# A minibinder against a bacterial DinB superfamily protein

Target, a bacterial DinB superfamily protein: MSLSHLDQLFQQILEGWDIPTPQGLLRIKQEDAAKQLTTHPYSALKNLAHAVFWQDLWLGQLAGQPRPPSQFVWQNDFRDPDPSEWPTLRRRFVEGLQEARRYCQADPPAFGCDSEEKAVDLLLRIAIHASYHMGQLNLLKRALRASHSGTSGDDEAE

Starting binder, 86 residues: SDAVFDDPEGVLAEDLAHMARLMKRKGASPEESARTLAEVRSEYLALYARARREAGGGAADETKVADILDIFMEERFERLKRRLAQ

Backbone model:
Amino acid sequence: MSLSHLDQLFQQILEGWDIPTPQGLLRIKQEDAAKQLTTHPYSALKNLAHAVFWQDLWLGQLAGQPRPPSQFVWQNDFRDPDPSEWPTLRRRFVEGLQEARRYCQADPPAFGCDSEEKAVDLLLRIAIHASYHMGQLNLLKRALRASHSGTSGDDEAE
Amino acid sequence: SDAVFDDPEGVLAEDLAHMARLMKRKGASPEESARTLAEVRSEYLALYARARREAGGGAADETKVADILDIFMEERFERLKRRLAQ
């Protein structure tokens, strides 16, 4: 996997080539983002906070920061964020993907971690984990819309 | 707060910019791109005006208007992507 292929991977995510853009996907009202629907284990807010936590952790390692202690990871993974954090979490999610992409574009490479092999591993984790949580958030967004209209969670439009 | 939901023209501008970038990447002519963007803009604004008139004006109705516009844009992105794949 070359850095130019990873650059295109982040471009495809950010620009919504085959999946929604992160900006469009995250157009969820703050009150709705904090809702935990009975059919879902986490609110959109908690889901995005989890995604941003790992994104920031892996970006930190790309920059050469030491791994945080296991206790810190345990305490902050799936934390209960304040609903007022929603606008910041949306911004950080997008900015983190843009930052990851900038690492792919640097010439010469400017990784702070030990090797290009490690950097490629971290960049792949960022891309995969972000896309995974975007899929979960897309389903939550549709469920939240259904709750607004009084329509069942199974929209039958085909 | 959620300025995105309170600014449908800003949302429209952001989405049109993404559509323009996608069309340019897929080799659409400048003329085809301009026509497509103008059509989506016109349809979005007409839908917004109609949804607002029919919705009354309460906070719950504003959420439904935002949902209608959001669904419209999702469908237009899907239609554009299908067209560009041909």

The site on the target has a positively charged region, including Arg27, Lys29, Arg90, Lys141, Arg142 and Arg145, with His148 nearby. It also takes in a stretch from Glu15 to Gln23 that contains Trp17. The binder meets it with an N-terminal loop and helices 1 and 3.

All structures and binding effects here are predicted by computation, not measured at the bench. In each trial a script makes substitutions in the current lead, the best design so far, and the variant is compared with that lead.

## The N-terminal loop and helix 1

In trial 1, the binder is changed by aspartate in place of Glu14 and asparagine in place of Asp15. What follows for predicted binding is a large impairment. Both original helix 1 residues form salt bridges with the target's Arg27, and Glu14 also lies against its Gln23. Shortening one acid and neutralizing the other plausibly loosens that hold, though the variant has no reliable pose to inspect.

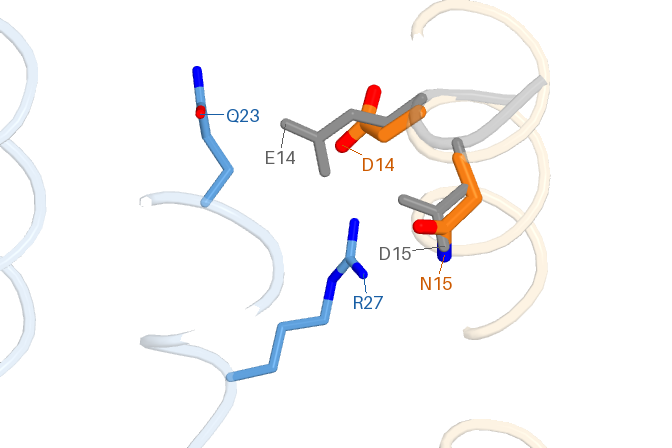
Asp14 and Asn15 overlaid on the lead's pose near the target's Gln23 and Arg27, with old side chains gray, new ones orange and target residues blue. Only one of the repeated predictions is pictured each time, with dashes for its possible hydrogen bonds; only those that persist from model to model count as bonds in the text.

Trial 2 puts leucine in place of Phe5 and valine in place of Asp15. Predicted binding drops sharply. Phe5, in the loop, rests on the target's Arg27, Ile28 and Lys29, and leucine offers less surface. Valine cannot form a salt bridge and suits a helix poorly. The model cannot place this variant with confidence.

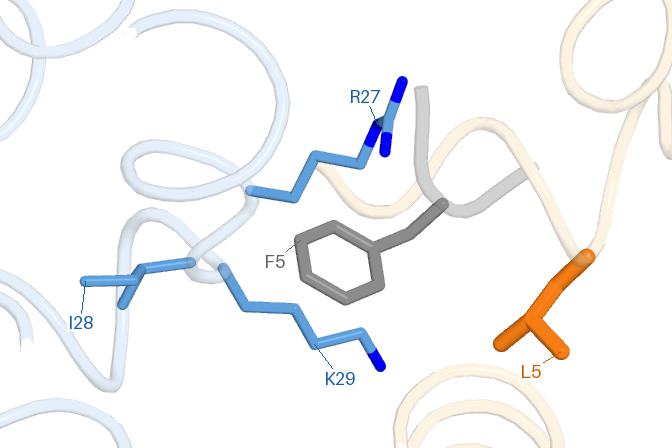
Leucine in place of Phe5, overlaid on the lead's pose beside the target's Arg27, Ile28 and Lys29.

## Helix 3 together with the loop and helix 1

Trial 3 tests phenylalanine in place of Val4 and lysine in place of Glu74; the computed verdict is strongly detrimental. Val4 sits against the target's Arg27, while Glu74 on helix 3 pairs with its Arg142 and Arg145. No dependable complex emerges. Lysine would bring positive charge up to those arginines, a likely source of repulsion, but the bulkier loop residue may also contribute.

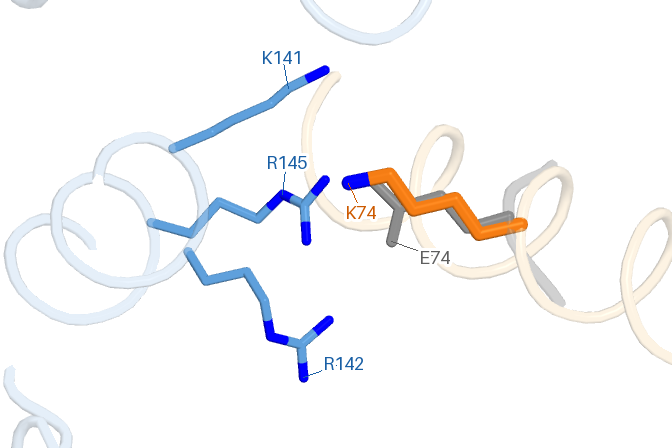
Lysine in place of Glu74, overlaid on the lead's pose near the target's Lys141, Arg142 and Arg145.

Trial 4 introduces tryptophan in place of Phe5, isoleucine in place of Glu14 and asparagine in place of Lys81. The predicted result is a severe loss of binding. Lys81, on helix 3, hydrogen-bonds to the backbone of the target's Gly16 and lies along its Trp17, a reach asparagine probably lacks. The other substitutions enlarge the ring and remove an acid beside the target's Arg27. The pose is uncertain, and the three effects cannot be separated.

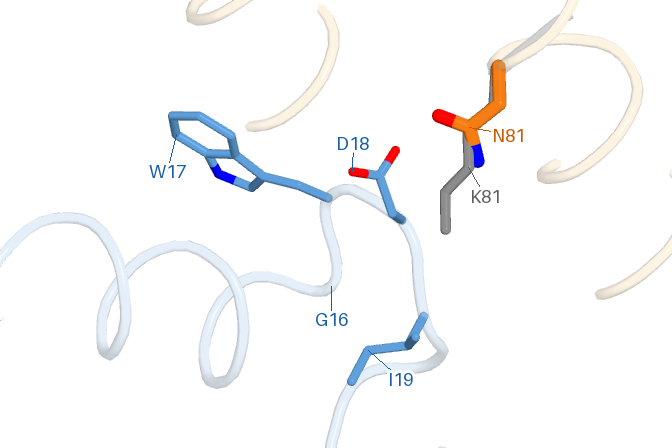
Asparagine in place of Lys81, overlaid on the lead's pose by the target's Gly16, Trp17, Asp18 and Ile19.

In trial 5, given serine in place of Thr63 and phenylalanine in place of Asp67, modelled binding falls steeply. On helix 3, Thr63 hydrogen-bonds to the target's Lys29 and touches its His148, which also forms a hydrogen bond with Asp67. Serine lacks threonine's methyl group and phenylalanine cannot keep the polar bond. Either could matter, as no trustworthy pose results.

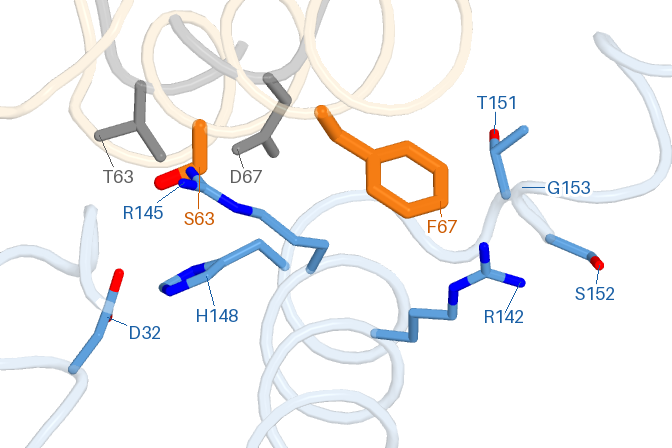
Ser63 and Phe67 with nearby target residues, including Asp32, Arg142, Arg145 and His148.

Trial 6 tests leucine in place of Phe5 and aspartate in place of Glu14; the predicted verdict is inconsequential. Leu5 keeps no stable contact with the target, and Asp14 only grazes its Arg27, so the original contacts appear dispensable. These same substitutions occur in trials 1 and 2, which points to the loss of the binder's Asp15 as the likely cause of both drops.

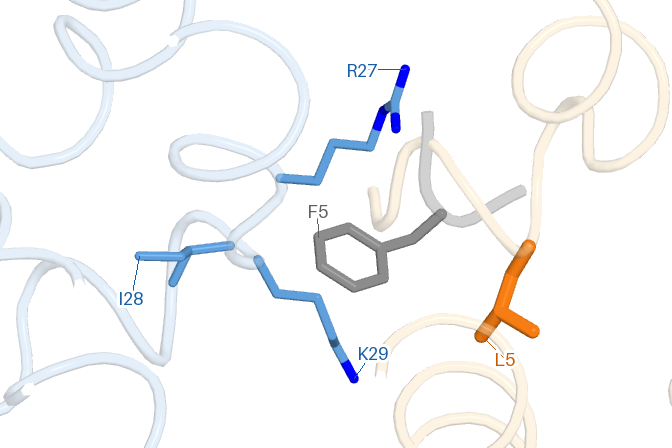
Leucine in place of Phe5, with the target's Arg27, Ile28 and Lys29.

In trial 7, the binder receives methionine in place of Asp15, threonine in place of Arg25 and glutamine in place of Asp70. A major impairment is predicted. The variant, which has no well-defined pose, gives up the acid paired with the target's Arg27 and the one paired with its Lys141 and Arg145. It also shortens the helix 1 side chain lying on the target's Trp17. Lost charge pairing is a reasonable explanation.

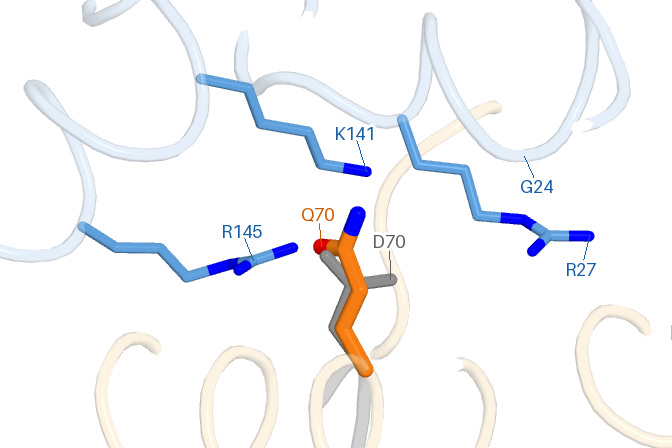
Glutamine in place of Asp70, overlaid on the lead's pose near the target's Gly24, Arg27, Lys141 and Arg145.

## Position 63 and the faces of helices 1 and 3

Trial 8 puts histidine in place of Thr63 and arginine in place of Glu75. Predicted binding rises. Where threonine meets only the target's Lys29 and His148, histidine lies against Lys29, Glu31 and His148 and hydrogen-bonds to Glu31, Asp32 and His148. Position 75, also on helix 3, has no lasting target contact before or after. The polar ring looks well suited to its neighbors, but the gain cannot be assigned to it alone. This variant becomes the current lead.

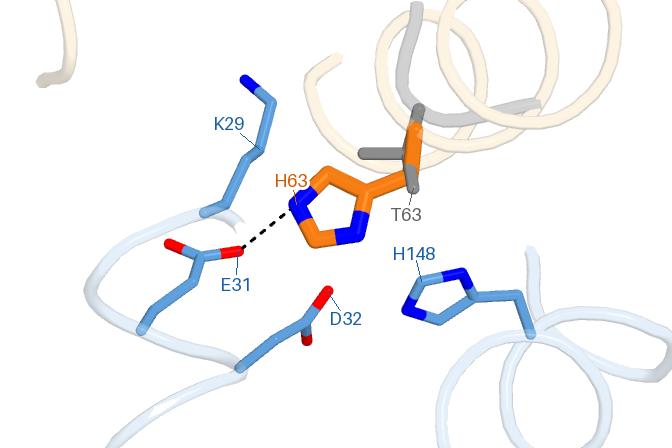
Histidine in place of Thr63, with the target's Lys29, Glu31, Asp32 and His148.

Trial 9 tests alanine in place of Val11, methionine in place of Asp67 and tryptophan in place of Asp70; the computed verdict is highly detrimental. Val11 on helix 1 leans on the target's Arg27, and the two aspartates engage its Lys141, Arg145 and His148. No convincing pose remains. Greasy side chains are probably poor partners for this charged patch, although the smaller alanine may cost something too.

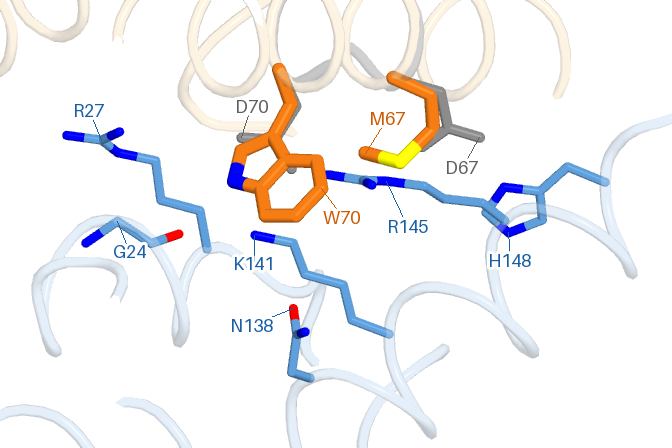
Met67 and Trp70 overlaid on the lead's pose, with target residues including Lys141, Arg145 and His148.

In trial 10, the binder is changed by glycine in place of Ala17 and threonine in place of His63, with no net effect on predicted binding. Thr63 again meets the target's Lys29 and His148, without the bonds to Glu31 and Asp32. Binder position 17, on helix 1, makes no steady contact either way. Histidine's extra bonds may therefore be worth little, or glycine may offset their loss. The current lead keeps His63.

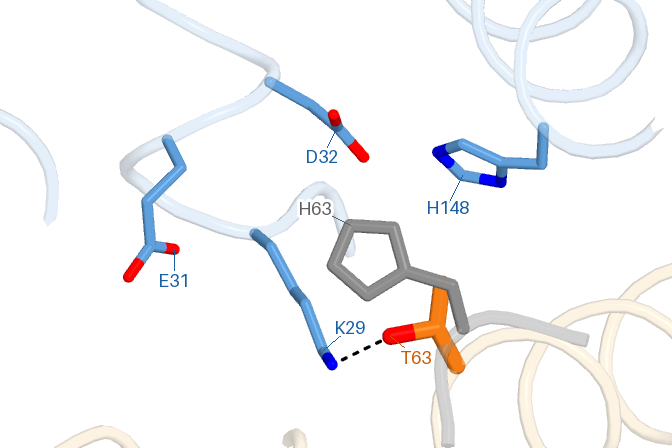
Threonine in place of His63, beside the target's Lys29, Glu31, Asp32 and His148.

In trial 11, given arginine in place of His18, lysine in place of Leu22 and tyrosine in place of Lys64, expected binding drops heavily. On helix 1, His18 rests against the target's Thr21 and Gln23, and Leu22 against its Trp17; Lys64 on helix 3 has no regular partner. Longer, charged side chains may fit poorly where a compact ring and a hydrophobic group sit, but there is no reliable pose to confirm this.

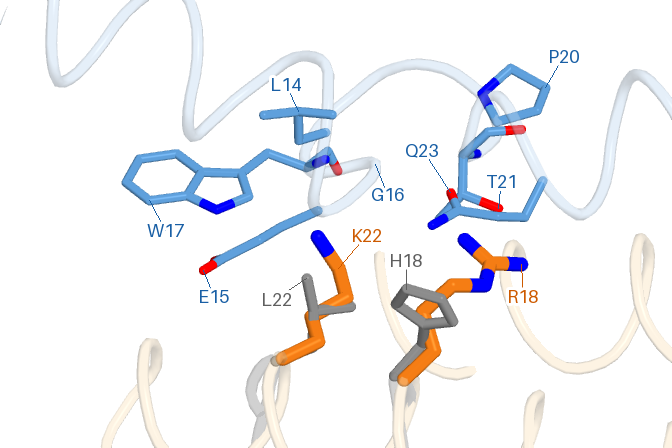
Arg18 and Lys22 overlaid on the lead's pose, with target residues including Glu15, Trp17, Thr21 and Gln23.

Trial 12 tests asparagine in place of Glu14, glutamine in place of Leu45 and threonine in place of His63; the predicted verdict is beneficial. Asn14 loses the salt bridge and merely brushes the target's Gln23 and Arg27, while Thr63 touches only its His148. Position 45, on helix 2, stays out of contact.

The binder's loop rearranges, however. Asp2 gains a salt bridge to the target's Arg91, Val4 gains a backbone hydrogen bond to Arg27, and Phe5 leaves Arg27, Ile28 and Lys29 for Gln23. This new seating may explain the gain, though which substitution causes it is unclear. The variant becomes the current lead, still carrying Arg75.

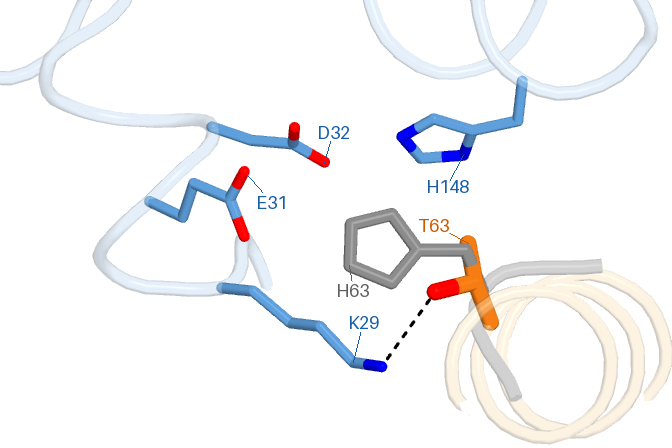
Threonine in place of His63, shown with the target's Lys29, Glu31, Asp32 and His148.

Trial 13 introduces arginine in place of Glu62, serine in place of Thr63 and valine in place of Leu84. What follows is a large predicted impairment. Arg62 loses glutamate's faint contact with the target's Lys29, Ser63 only skims its Lys29, Asp32 and His148, and Val84 lacks leucine's contact with its Trp17. The loop also loses all three contacts gained in trial 12. New contacts from the binder's Phe5, Arg25 and Lys81 apparently do not compensate.

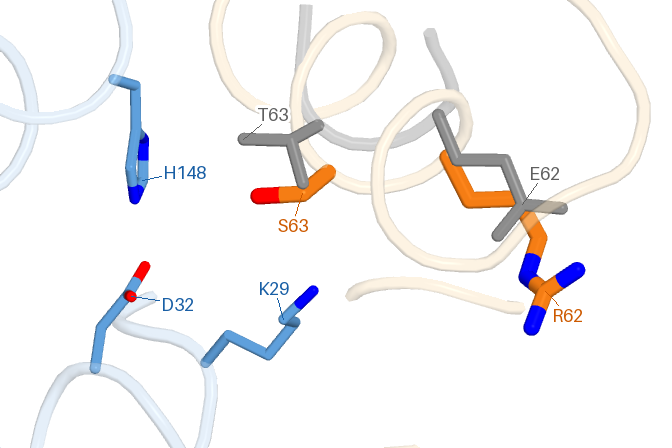
Arg62 and Ser63 near the target's Lys29, Asp32 and His148.

## Helix 1 and the acidic side of helix 3

Trial 14 puts glycine in place of Ala17 and serine in place of Gly58, a loop residue. Modelled binding rises. Neither position holds a contact with the target before or after. Nearby, the binder's Arg25 leaves the target's Gln11 and Glu15 to lie on Trp17, and the binder's Lys26 loses its contact with that ring. These shifts do not clearly explain the improvement. Both substitutions pass into the current lead.

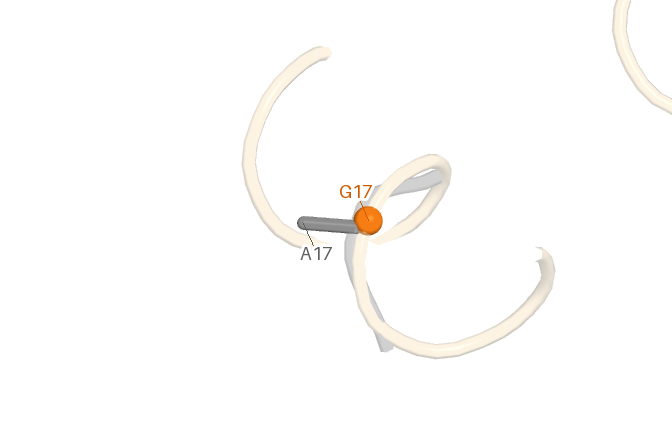
Glycine in place of the binder's Ala17, with no target residue close enough to draw.

Trial 15 tests arginine in place of His18 and aspartate in place of Glu74; the computed verdict is markedly detrimental. His18 hydrogen-bonds to the target's Glu15 and touches its Thr21. Arginine gives up Glu15, bonding instead to the backbone of Gly16 and Ile19 and lying on Pro20 and Thr21. Glu74 now bridges the target's Lys141 and Arg145, whereas the shorter aspartate reaches only Arg145. Either loss could be responsible, and an added contact between Asp67 and the target's His148 does not make up for it.

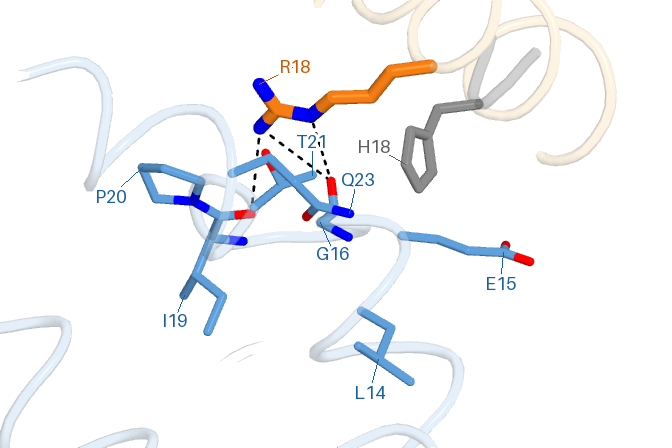
Arginine in place of His18, with target residues including Glu15, Gly16, Ile19, Pro20 and Thr21.

In trial 16, the binder takes valine in place of His18, asparagine in place of Asp67 and leucine in place of Asp70. Predicted binding suffers badly, and the complex cannot be modelled with confidence. Valine cannot keep the side-chain hydrogen bond to the target's Glu15, and the other substitutions remove two negative charges facing its Lys141, Arg145 and His148. Weaker polar pairing on both helices is a plausible cause.

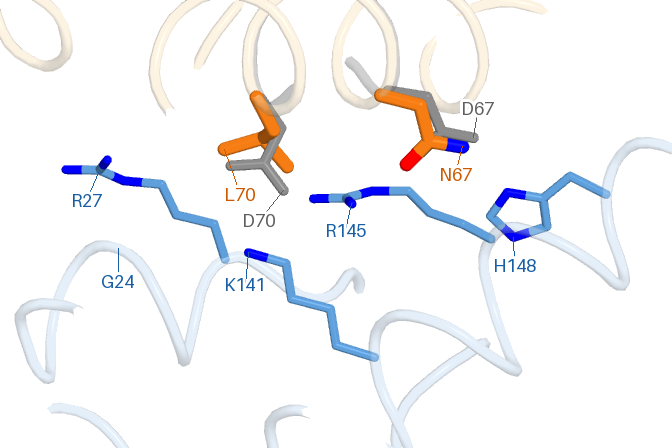
Asn67 and Leu70 overlaid on the lead's pose, with target residues including Lys141, Arg145 and His148.

## The whole interface

The best design comes from trial 14 and is predicted to bind far better than the start, with a confidently modelled interface. It carries Asn14, Gly17, Gln45, Ser58 and Arg75, none of which makes a firm target contact, so their benefit is presumably indirect.

Final binder: SDAVFDDPEGVLANDLGHMARLMKRKGASPEESARTLAEVRSEYQALYARARREAGGSAADETKVADILDIFMERRFERLKRRLAQ

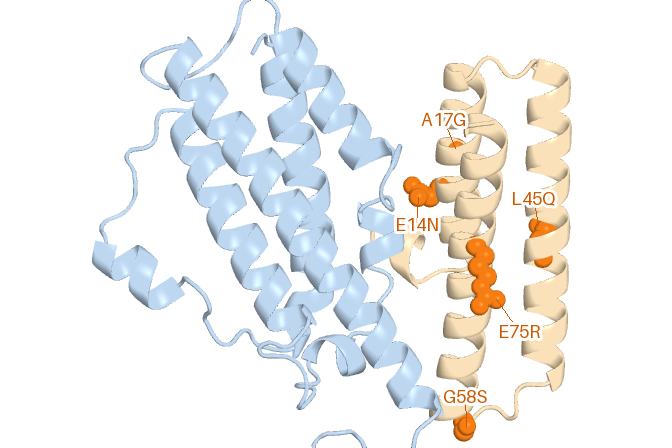
The final complex, with the target pale blue, the binder pale orange and side chains that differ from the start as orange spheres.

The predictions favor acidic side chains facing the target's basic ones. The binder's Asp15 pairs with Arg27, Asp70 and Glu74 pair with Lys141 and Arg145, and Asp67 bonds to His148. In the loop, Asp2 and Asp6 pair with the target's Arg91 and Arg90, while Phe5 lies against its Gln23, Leu26 and Arg90.

Elsewhere, the favored design has His18 and Arg21 engaging the target's Glu15, Leu22 and Arg25 covering its Trp17, and a long Lys81 reaching the backbone of its Gly16 and Ile19. Binder position 63 accepts threonine or histidine, and position 14 does not need an acid.

The predictions argue against neutralizing Asp15, Asp67 or Asp70, shortening or reversing the charge of Glu74, replacing His18, and putting serine at position 63. Every variant with one of these changes is predicted to bind far worse, but each also carries other substitutions, so the individual costs remain inferences. The case for keeping Asp15 is the clearest.